Nanobody mutants against the cobalamin biosynthesis protein CbiX

Target, CbiX from Pseudomonadota: MSSTQKKAVVLFGHGARDPQWAEPMKRLQSILIGQLPNVQVELAFLELMAPSLPDTVDCMAQGGVTHIQVVPIFFGRGGHLKNDFPVIMAELKARHPGLNIEATSAVGQWDAVWQAIANEIVQQV

Starting nanobody (VHH, 121 residues): QLQLVETGGGLVKPGGSLRLSCVVSYFSVRLYAMAWVRQAPGKELEWVSSIFALTGTIYYEDSVKGRFTISTDNAKNTLYLQMSSLKPEDTAVYYCAKAMTPGPDSTYTHWGQGTQVTVSS

In silico complex, binder last:
Amino acid sequence: MSSTQKKAVVLFGHGARDPQWAEPMKRLQSILIGQLPNVQVELAFLELMAPSLPDTVDCMAQGGVTHIQVVPIFFGRGGHLKNDFPVIMAELKARHPGLNIEATSAVGQWDAVWQAIANEIVQQV
Amino acid sequence: QLQLVETGGGLVKPGGSLRLSCVVSYFSVRLYAMAWVRQAPGKELEWVSSIFALTGTIYYEDSVKGRFTISTDNAKNTLYLQMSSLKPEDTAVYYCAKAMTPGPDSTYTHWGQGTQVTVSS
């Protein structure tokens, strides 16, 4: 059988008990599925919603995914992103040594995101 | 292959204390929500306490709050339940479990075999 890269994107958020917390992330997932037809796009959460990031990565690896890009959907500064996320990433890389797992910076660090938000605010004033 | 092994159960008088241990193999306790769940004779499973050690989040069922303390030793990959001020109503088989989320409404994917706790005069 020929070797093929199987790519995935994981949209990683904090989560909350209210299921509506995930709706903006589901909207983003839907957009990305349409734009990335050969890439699996999944949601994962830190603690208050299922699935967790570790469970999601474990499941993807079992399903033959070879490359994972984790995108933290965080706007503000938080101890969890600074302190907890690197620990999760390090342990997942160690557990899955054949898996290419990387992370972007959080979306709140992307200038283009803030420019889009600012443009909308300008239209509202 | 067993991934969670509970110990520390036994017979104790009301007001007494016990410490339950759960040694975990094949996954890291600090990365997942972990729970203690109990089953009294003839009763349904009842969630007792959850911990997500990575973030420090802890929950307790109301009837055990202030009497039970959940903790982990991440170096030993072990989950604990320190039980004090025990009541006859605490009599049950206590299970260590890996949970999908912390708190009472979770789904559990991995279970230990359980350890019996009996609180009797």
């Amino acid at each position: 059988m020929s070797s093929t890269q199987k790519k995935a994107v994981v949209l990683f958020g904090h989560g909350a008990r209210d299921p509506q917390w995930a709706e903006p992330m589901k909207r983003l997932q839907s957009i990305l599925i349409g734009q990335l037809p050969n890439v699996q796009v999944e949601l994962a959460f830190l603690e208050l919603m299922a699935p967790s990031l570790p469970d999601t990565v474990d499941c993807m690896a079992q399903g033959g995914v070879t490359h994972i890009q984790v995108v933290p959907i965080f706007f503000g500064r938080g101890g969890h992103l600074k302190n907890d996320f690197p620990v999760i990433m390090a342990e997942l890389k160690a557990r899955h040594p054949g898996l290419n797992i990387e992370a972007t910076s959080a979306v709140g660090q992307w200038d283009a995101v803030w420019q889009a938000i600012a443009n909308e605010i300008v239209q509202q004033v | 292959q067993l991934q969670l092994v509970e110990t520390g159960g036994g017979l104790v008088k009301p007001g007494g204390s016990l410490r339950l241990s759960c040694v975990v193999s094949y996954f890291s306790v600090r990365l997942y929500a972990m729970a203690w769940v109990r089953q009294a004779p003839g009763k349904e499973l009842e969630w007792v306490s959850s911990i997500f050690a990575l973030t420090g989040t802890i929950y307790y069922e109301d009837s055990v709050k202030g009497r039970f303390t959940i903790s982990t030793d991440n170096a030993k990959n072990t989950l604990y339940l320190q039980m004090s001020s025990l009541k006859p109503e605490d009599t049950a088989v206590y299970y260590c479990a890996k949970a999908m989320t912390p708190g009472p409404d979770s789904t559990y994917t991995h279970w230990g075999q359980g350890t019996q706790v009996t609180v009797s005069s």

The site on the target combined a loop region, made of R17 and the stretch from L46 to A50, with a helical surface that included P54, D55, D58 and residues from H80 to R95. All structures and binding outcomes described here came from computational prediction, and none was measured. Residues are numbered sequentially along each chain, without an antibody numbering scheme.

In the starting model, the nanobody's CDR1 faced the helices, CDR2 reached from target I88 across to E47 and R17, and CDR3 met target M49, A50 and D55. Each mutant was made from, and compared with, the best design so far, called the template.

L31→E scored far below the template. The CDR1 leucine had rested against target I88 and E91, and the mutant could not be placed on the target with confidence. A glutamate there would exchange a hydrophobic contact for a negative charge beside the acidic E91, a likely double penalty. The leucine stayed.

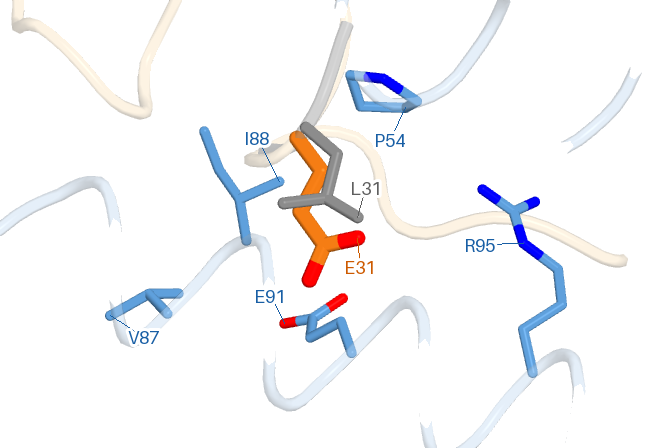
L31→E laid onto the template's pose near target I88 and E91, with the old side chain in gray, the new one in orange and target residues in blue. These views use one predicted model apiece and draw its polar contacts as dashes; the discussion ignores those that don't recur across predictions.

L54→H weakened predicted binding. In the template, this CDR2 leucine lay against target D84, V87 and I88, a largely hydrophobic patch of helix. The mutant gave no reliable binding geometry, but a flat, polar imidazole was plausibly a poorer partner for valine and isoleucine. It was not kept.

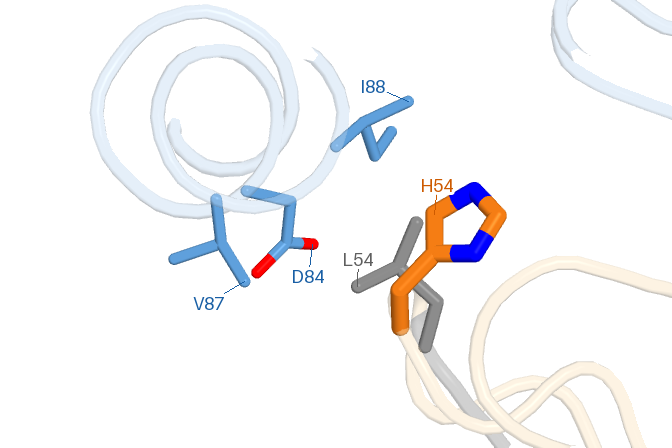
L54→H beside target D84, V87 and I88.

With L31→Y, predicted affinity was much lower, and the template was unchanged. No dependable pose emerged to show what became of the leucine's contacts with target I88 and E91. Tyrosine carries no charge, so the position seemed sensitive to size or polarity as well: a long ring ending in a hydroxyl may not fit where a compact aliphatic group did.

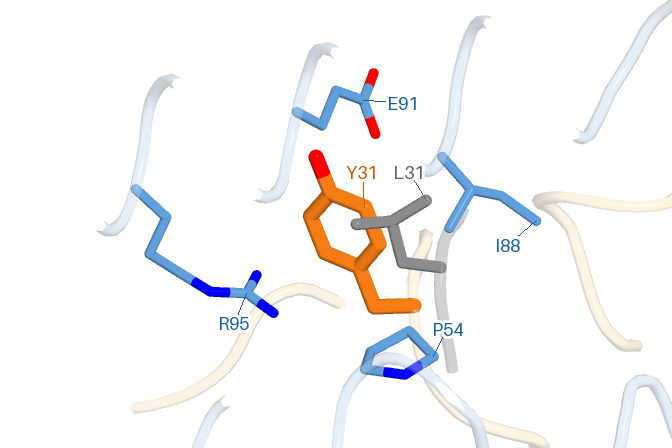
L31→Y among target P54, I88, E91 and R95.

T101→A scored below the template and was dropped. The threonine, in CDR3, had touched target M49 and A50, and the placement of the alanine mutant was uncertain. Removing the hydroxyl and methyl branches probably left too little side chain to sit snugly against that loop.

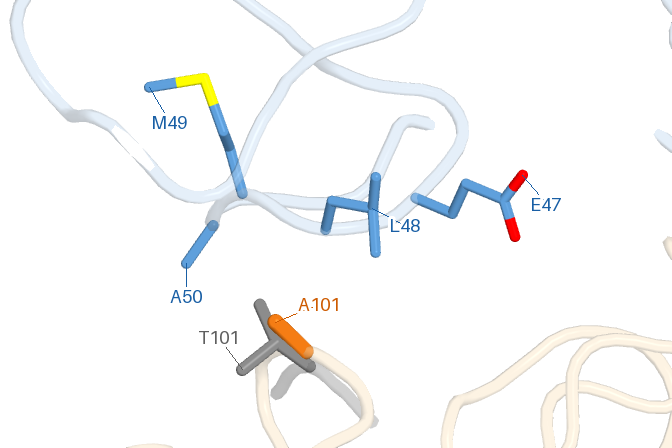
T101→A next to the target loop from E47 to A50.

Y26→G left predicted binding about the same. Neither residue made a lasting contact with the target from this CDR1 position, which fit with the removal of a whole ring having so little effect. The template retained its tyrosine.

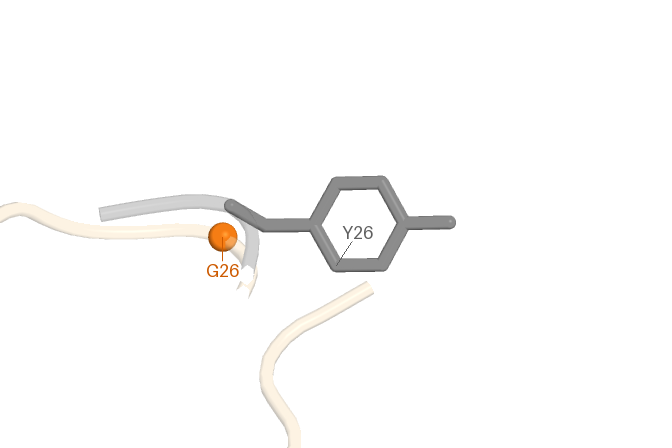
Y26→G, with no target residue near enough to be drawn.

The double mutant T55→H + Y59→W had much weaker predicted binding. Both original CDR2 residues had made polar contacts: T55 hydrogen-bonded to target E47 while nestling against L46 and H80, and Y59 lay against target R17 and hydrogen-bonded to it. Each mutation replaced a hydroxyl-bearing side chain with a larger one, which could have disrupted those bonds. The complex was not modelled with confidence, and the two effects could not be separated. Neither mutation was carried forward.

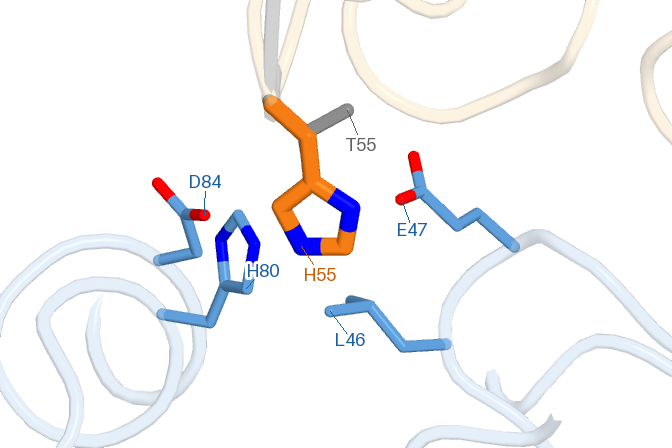
T55→H in the double mutant, laid onto the template's pose, with target L46, E47, H80 and D84.

L54→Y scored far below the template and was set aside. The leucine's fit against target D84, V87 and I88 gave way to an uncertain pose. As with histidine, a ring with a polar group appeared ill suited to this patch, and the greater bulk of tyrosine may explain the larger drop.

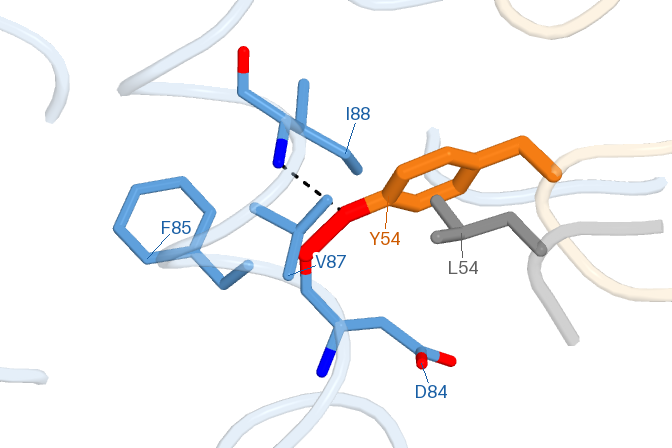
L54→Y with target D84, F85, V87 and I88.

G103→L raised predicted affinity. The CDR3 glycine had made no consistent contact, whereas the leucine reached target R17 and L48. The gain probably came from burying nonpolar surface against L48 and the methylene stem of the arginine, and it came despite the loss of the hydrogen bond from binder Y32 to target R95. This mutant became the template.

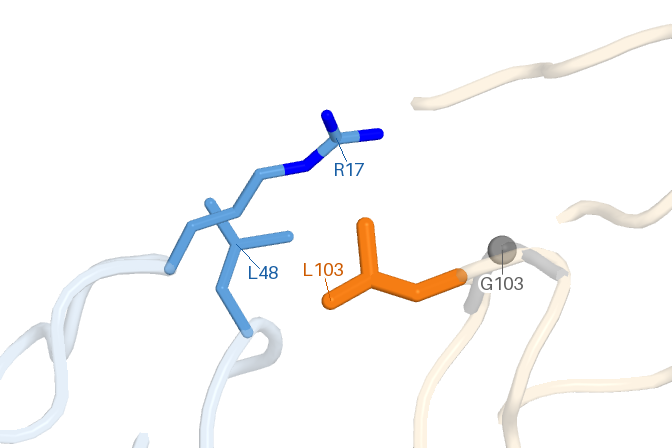
G103→L beside target R17 and L48.

For T57→Y, predicted binding was much weaker. The CDR2 threonine had hydrogen-bonded to target E47, and the mutant had no trustworthy docked arrangement. Tyrosine also has a hydroxyl, but holds it much farther from the backbone, so it probably could not make the same bond without displacing the loop. The threonine was retained.

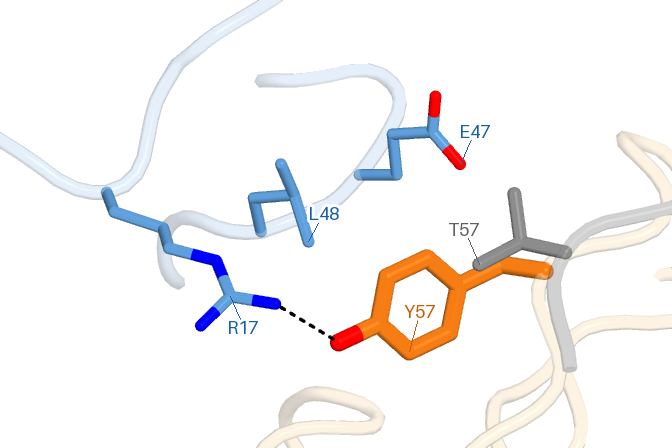
T57→Y near target R17, E47 and L48.

T101→M lowered predicted affinity and was not adopted. In this template the threonine touched target L48 and M49. Methionine touched the same pair, and binder Y32 even regained its hydrogen bond to target R95, so the contacts did not explain the result. Taken with the alanine mutant, it suggested a preference for threonine's short, branched shape or its hydroxyl.

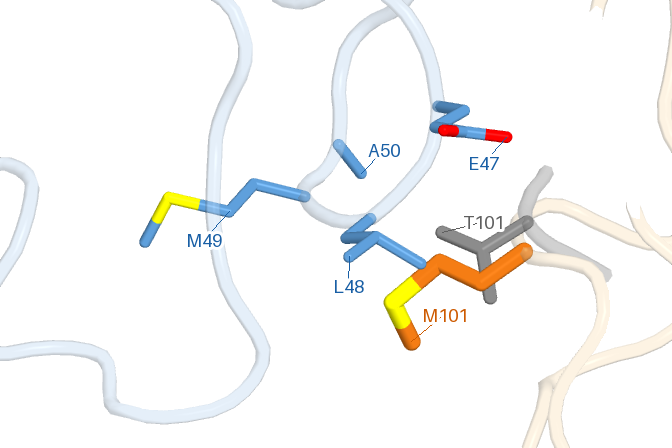
T101→M along target E47, L48, M49 and A50.

L103→F scored above the template. Phenylalanine kept the contacts with target R17 and L48, perhaps covering them better, since an aromatic face can lie favorably against an arginine. Elsewhere, binder D105 formed a salt bridge with target R17, and the hydrogen bond from binder Y32 to target R95 returned. F103 was carried forward.

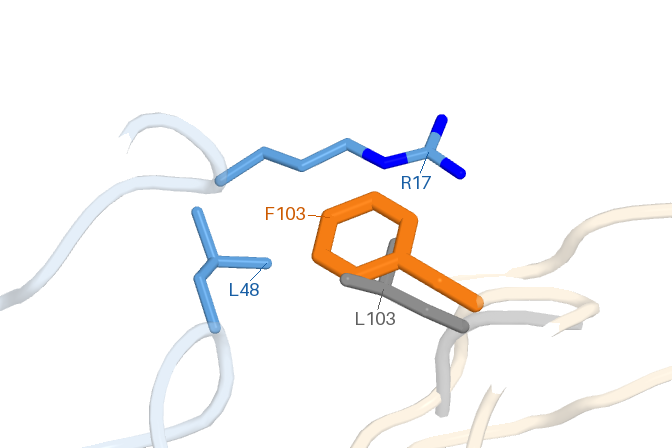
L103→F with target R17 and L48.

Predicted binding was weaker with T55→Y. The tyrosine still met target L46 and E47 and now reached I88, but it gave up the threonine's hydrogen bond to E47 and its contact with H80. The change also spread to other binder residues. R30, L31 and Y32 picked up contacts on the helices, while S28 lost its hydrogen bond to target E91, F52 left target L46, and L54 left target D84. The ring seemed to be accommodated only by shifting the interface, and T55 stayed.

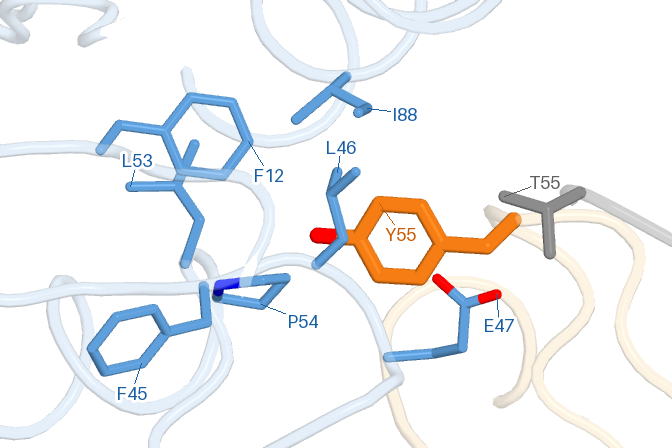
T55→Y among target residues including L46, E47, P54 and I88.

Y26→T + L54→Y scored far below the template, and both were discarded. Binder position 26 only grazed target R95, before and after. Y54 lay against target P54 and I88, away from the leucine's partners D84 and V87. Binder F52 and T55 lost their contacts with target L46 and H80 respectively, although binder T101 gained one with target A50. L54→Y alone had caused a large drop on the earlier template, making it the likelier cause, but Y26→T was not tested by itself.

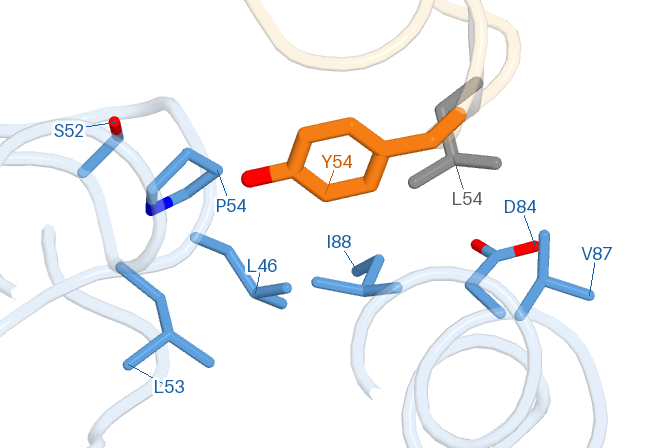
L54→Y in the double mutant, with target residues including P54, D84, V87 and I88.

L31→I strengthened predicted binding. In the template the leucine now touched only target E91, whereas isoleucine contacted P54, E91 and L92. A backbone hydrogen bond also appeared between binder Y26 and target R95, and binder T101 reached target A50, while binder F52 lost target L46. Isoleucine has the same size as leucine but branches nearer the backbone, so the gain was probably one of shape, achieved without the charge of glutamate or the bulk of tyrosine. The template now carried I31 and F103.

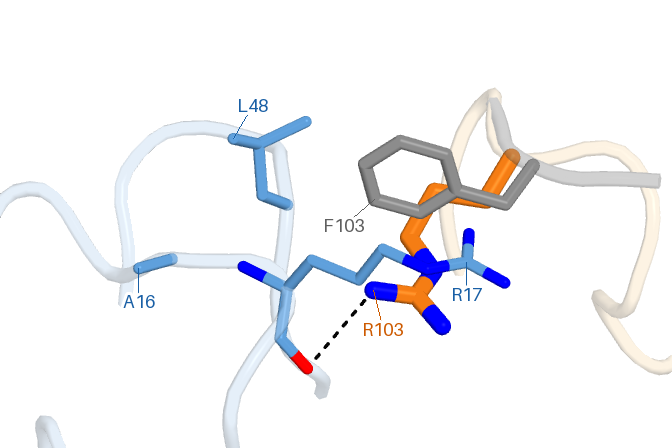
F103→R beside target A16, R17 and L48.

That mutation, F103→R, is a comparison that belongs just before L31→I: made on the template that still had L31, it gave much lower predicted affinity and was not kept. The arginine still lay against target R17 and L48 and added a hydrogen bond to the R17 backbone, but it brought two positive charges close together. Binder D105 lost its salt bridge to R17, and binder S28 its hydrogen bond to target E91. Repulsion probably outweighed the gains, which included links from binder Y26 to target R95 and from binder T101 to target A50. The same two links accompanied L31→I, so they alone did not decide either outcome.

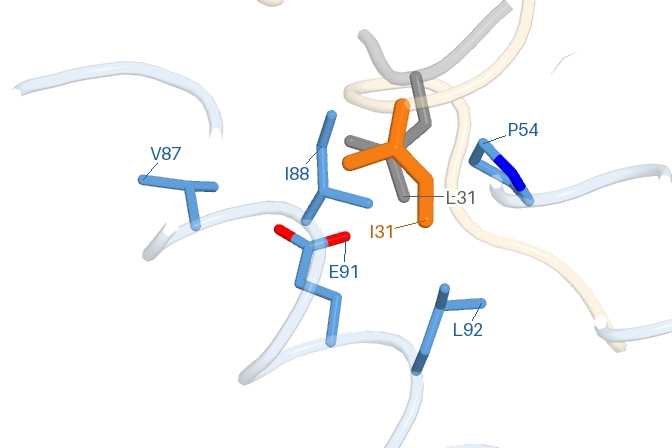
L31→I among target P54, V87, I88, E91 and L92.

F52→H + F103→L scored above the template carrying I31 and replaced it. In CDR2, histidine touched target E47 as phenylalanine had, and in CDR3 leucine kept the contacts with target R17 and L48. Binder P102 newly met target E47 and L48, while the salt bridge from binder D105 to target R17 was lost. A smaller, polar ring may suit the neighborhood of a glutamate, and leucine had earlier scored below phenylalanine at 103. However, neither mutation was tested alone on this template, so the gain could be assigned only to the pair.

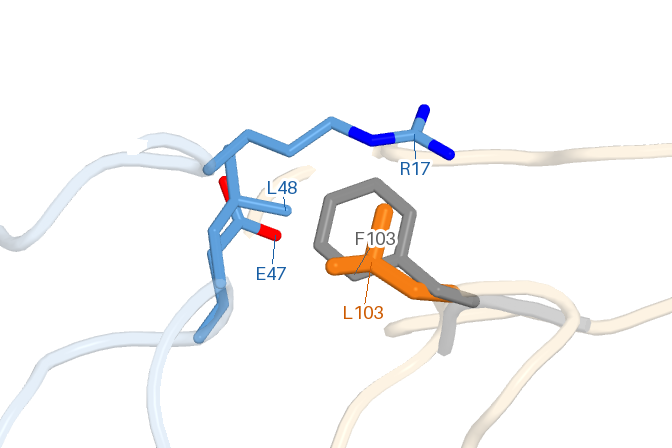
F103→L in the double mutant, with target R17, E47 and L48.

L103→D made predicted binding much weaker, and the leucine stayed. The aspartate formed a salt bridge with target R17, but the leucine's nonpolar contacts with R17 and L48 disappeared, and binder P102 also lost touch with L48. A complementary charge, likely still exposed to water, apparently could not replace the hydrophobic contact.

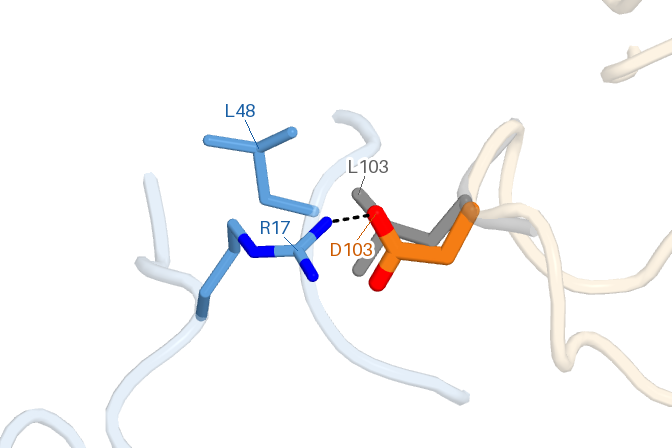
L103→D next to target R17 and L48.

The best design overall carried L31→I + F52→H + G103→L. It scored far above the starting nanobody, and its interface was predicted with confidence.

Final sequence: QLQLVETGGGLVKPGGSLRLSCVVSYFSVRIYAMAWVRQAPGKELEWVSSIHALTGTIYYEDSVKGRFTISTDNAKNTLYLQMSSLKPEDTAVYYCAKAMTPLPDSTYTHWGQGTQVTVSS

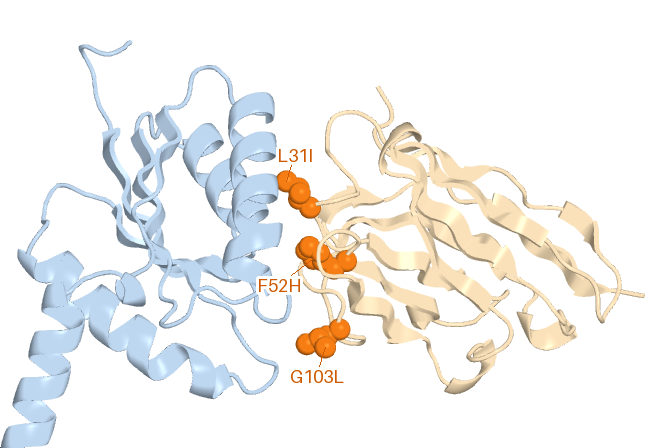
The whole final complex, with the target in pale blue, the binder in pale orange and the side chains that differ from the start as orange spheres.

On the target's helical surface, the predictions favored medium-sized aliphatic side chains: isoleucine at binder position 31, against target P54, I88, E91 and L92, and leucine at binder position 54, against target D84, V87 and I88. Polar contacts surrounded these, from binder S28 and R30 to target E91, binder Y32 to target D58 and R95, and binder K98 to target D55, although those positions were never varied.

On the loop side, the predictions favored threonines at binder positions 55 and 57, both hydrogen-bonded to target E47, and another at 101 against target L48 to A50. Binder position 103 did best with a hydrophobic side chain over target R17 and L48, either phenylalanine or, in the best design, leucine together with histidine at 52.

The changes to avoid, by these predictions, were a charge of either sign at binder position 103, glutamate or tyrosine at 31, rings at 54, 55 or 57, and alanine or methionine at 101. Across this site, a close fit generally served predicted binding better than extra bulk at an occupied position or a salt bridge gained at the cost of nonpolar contact.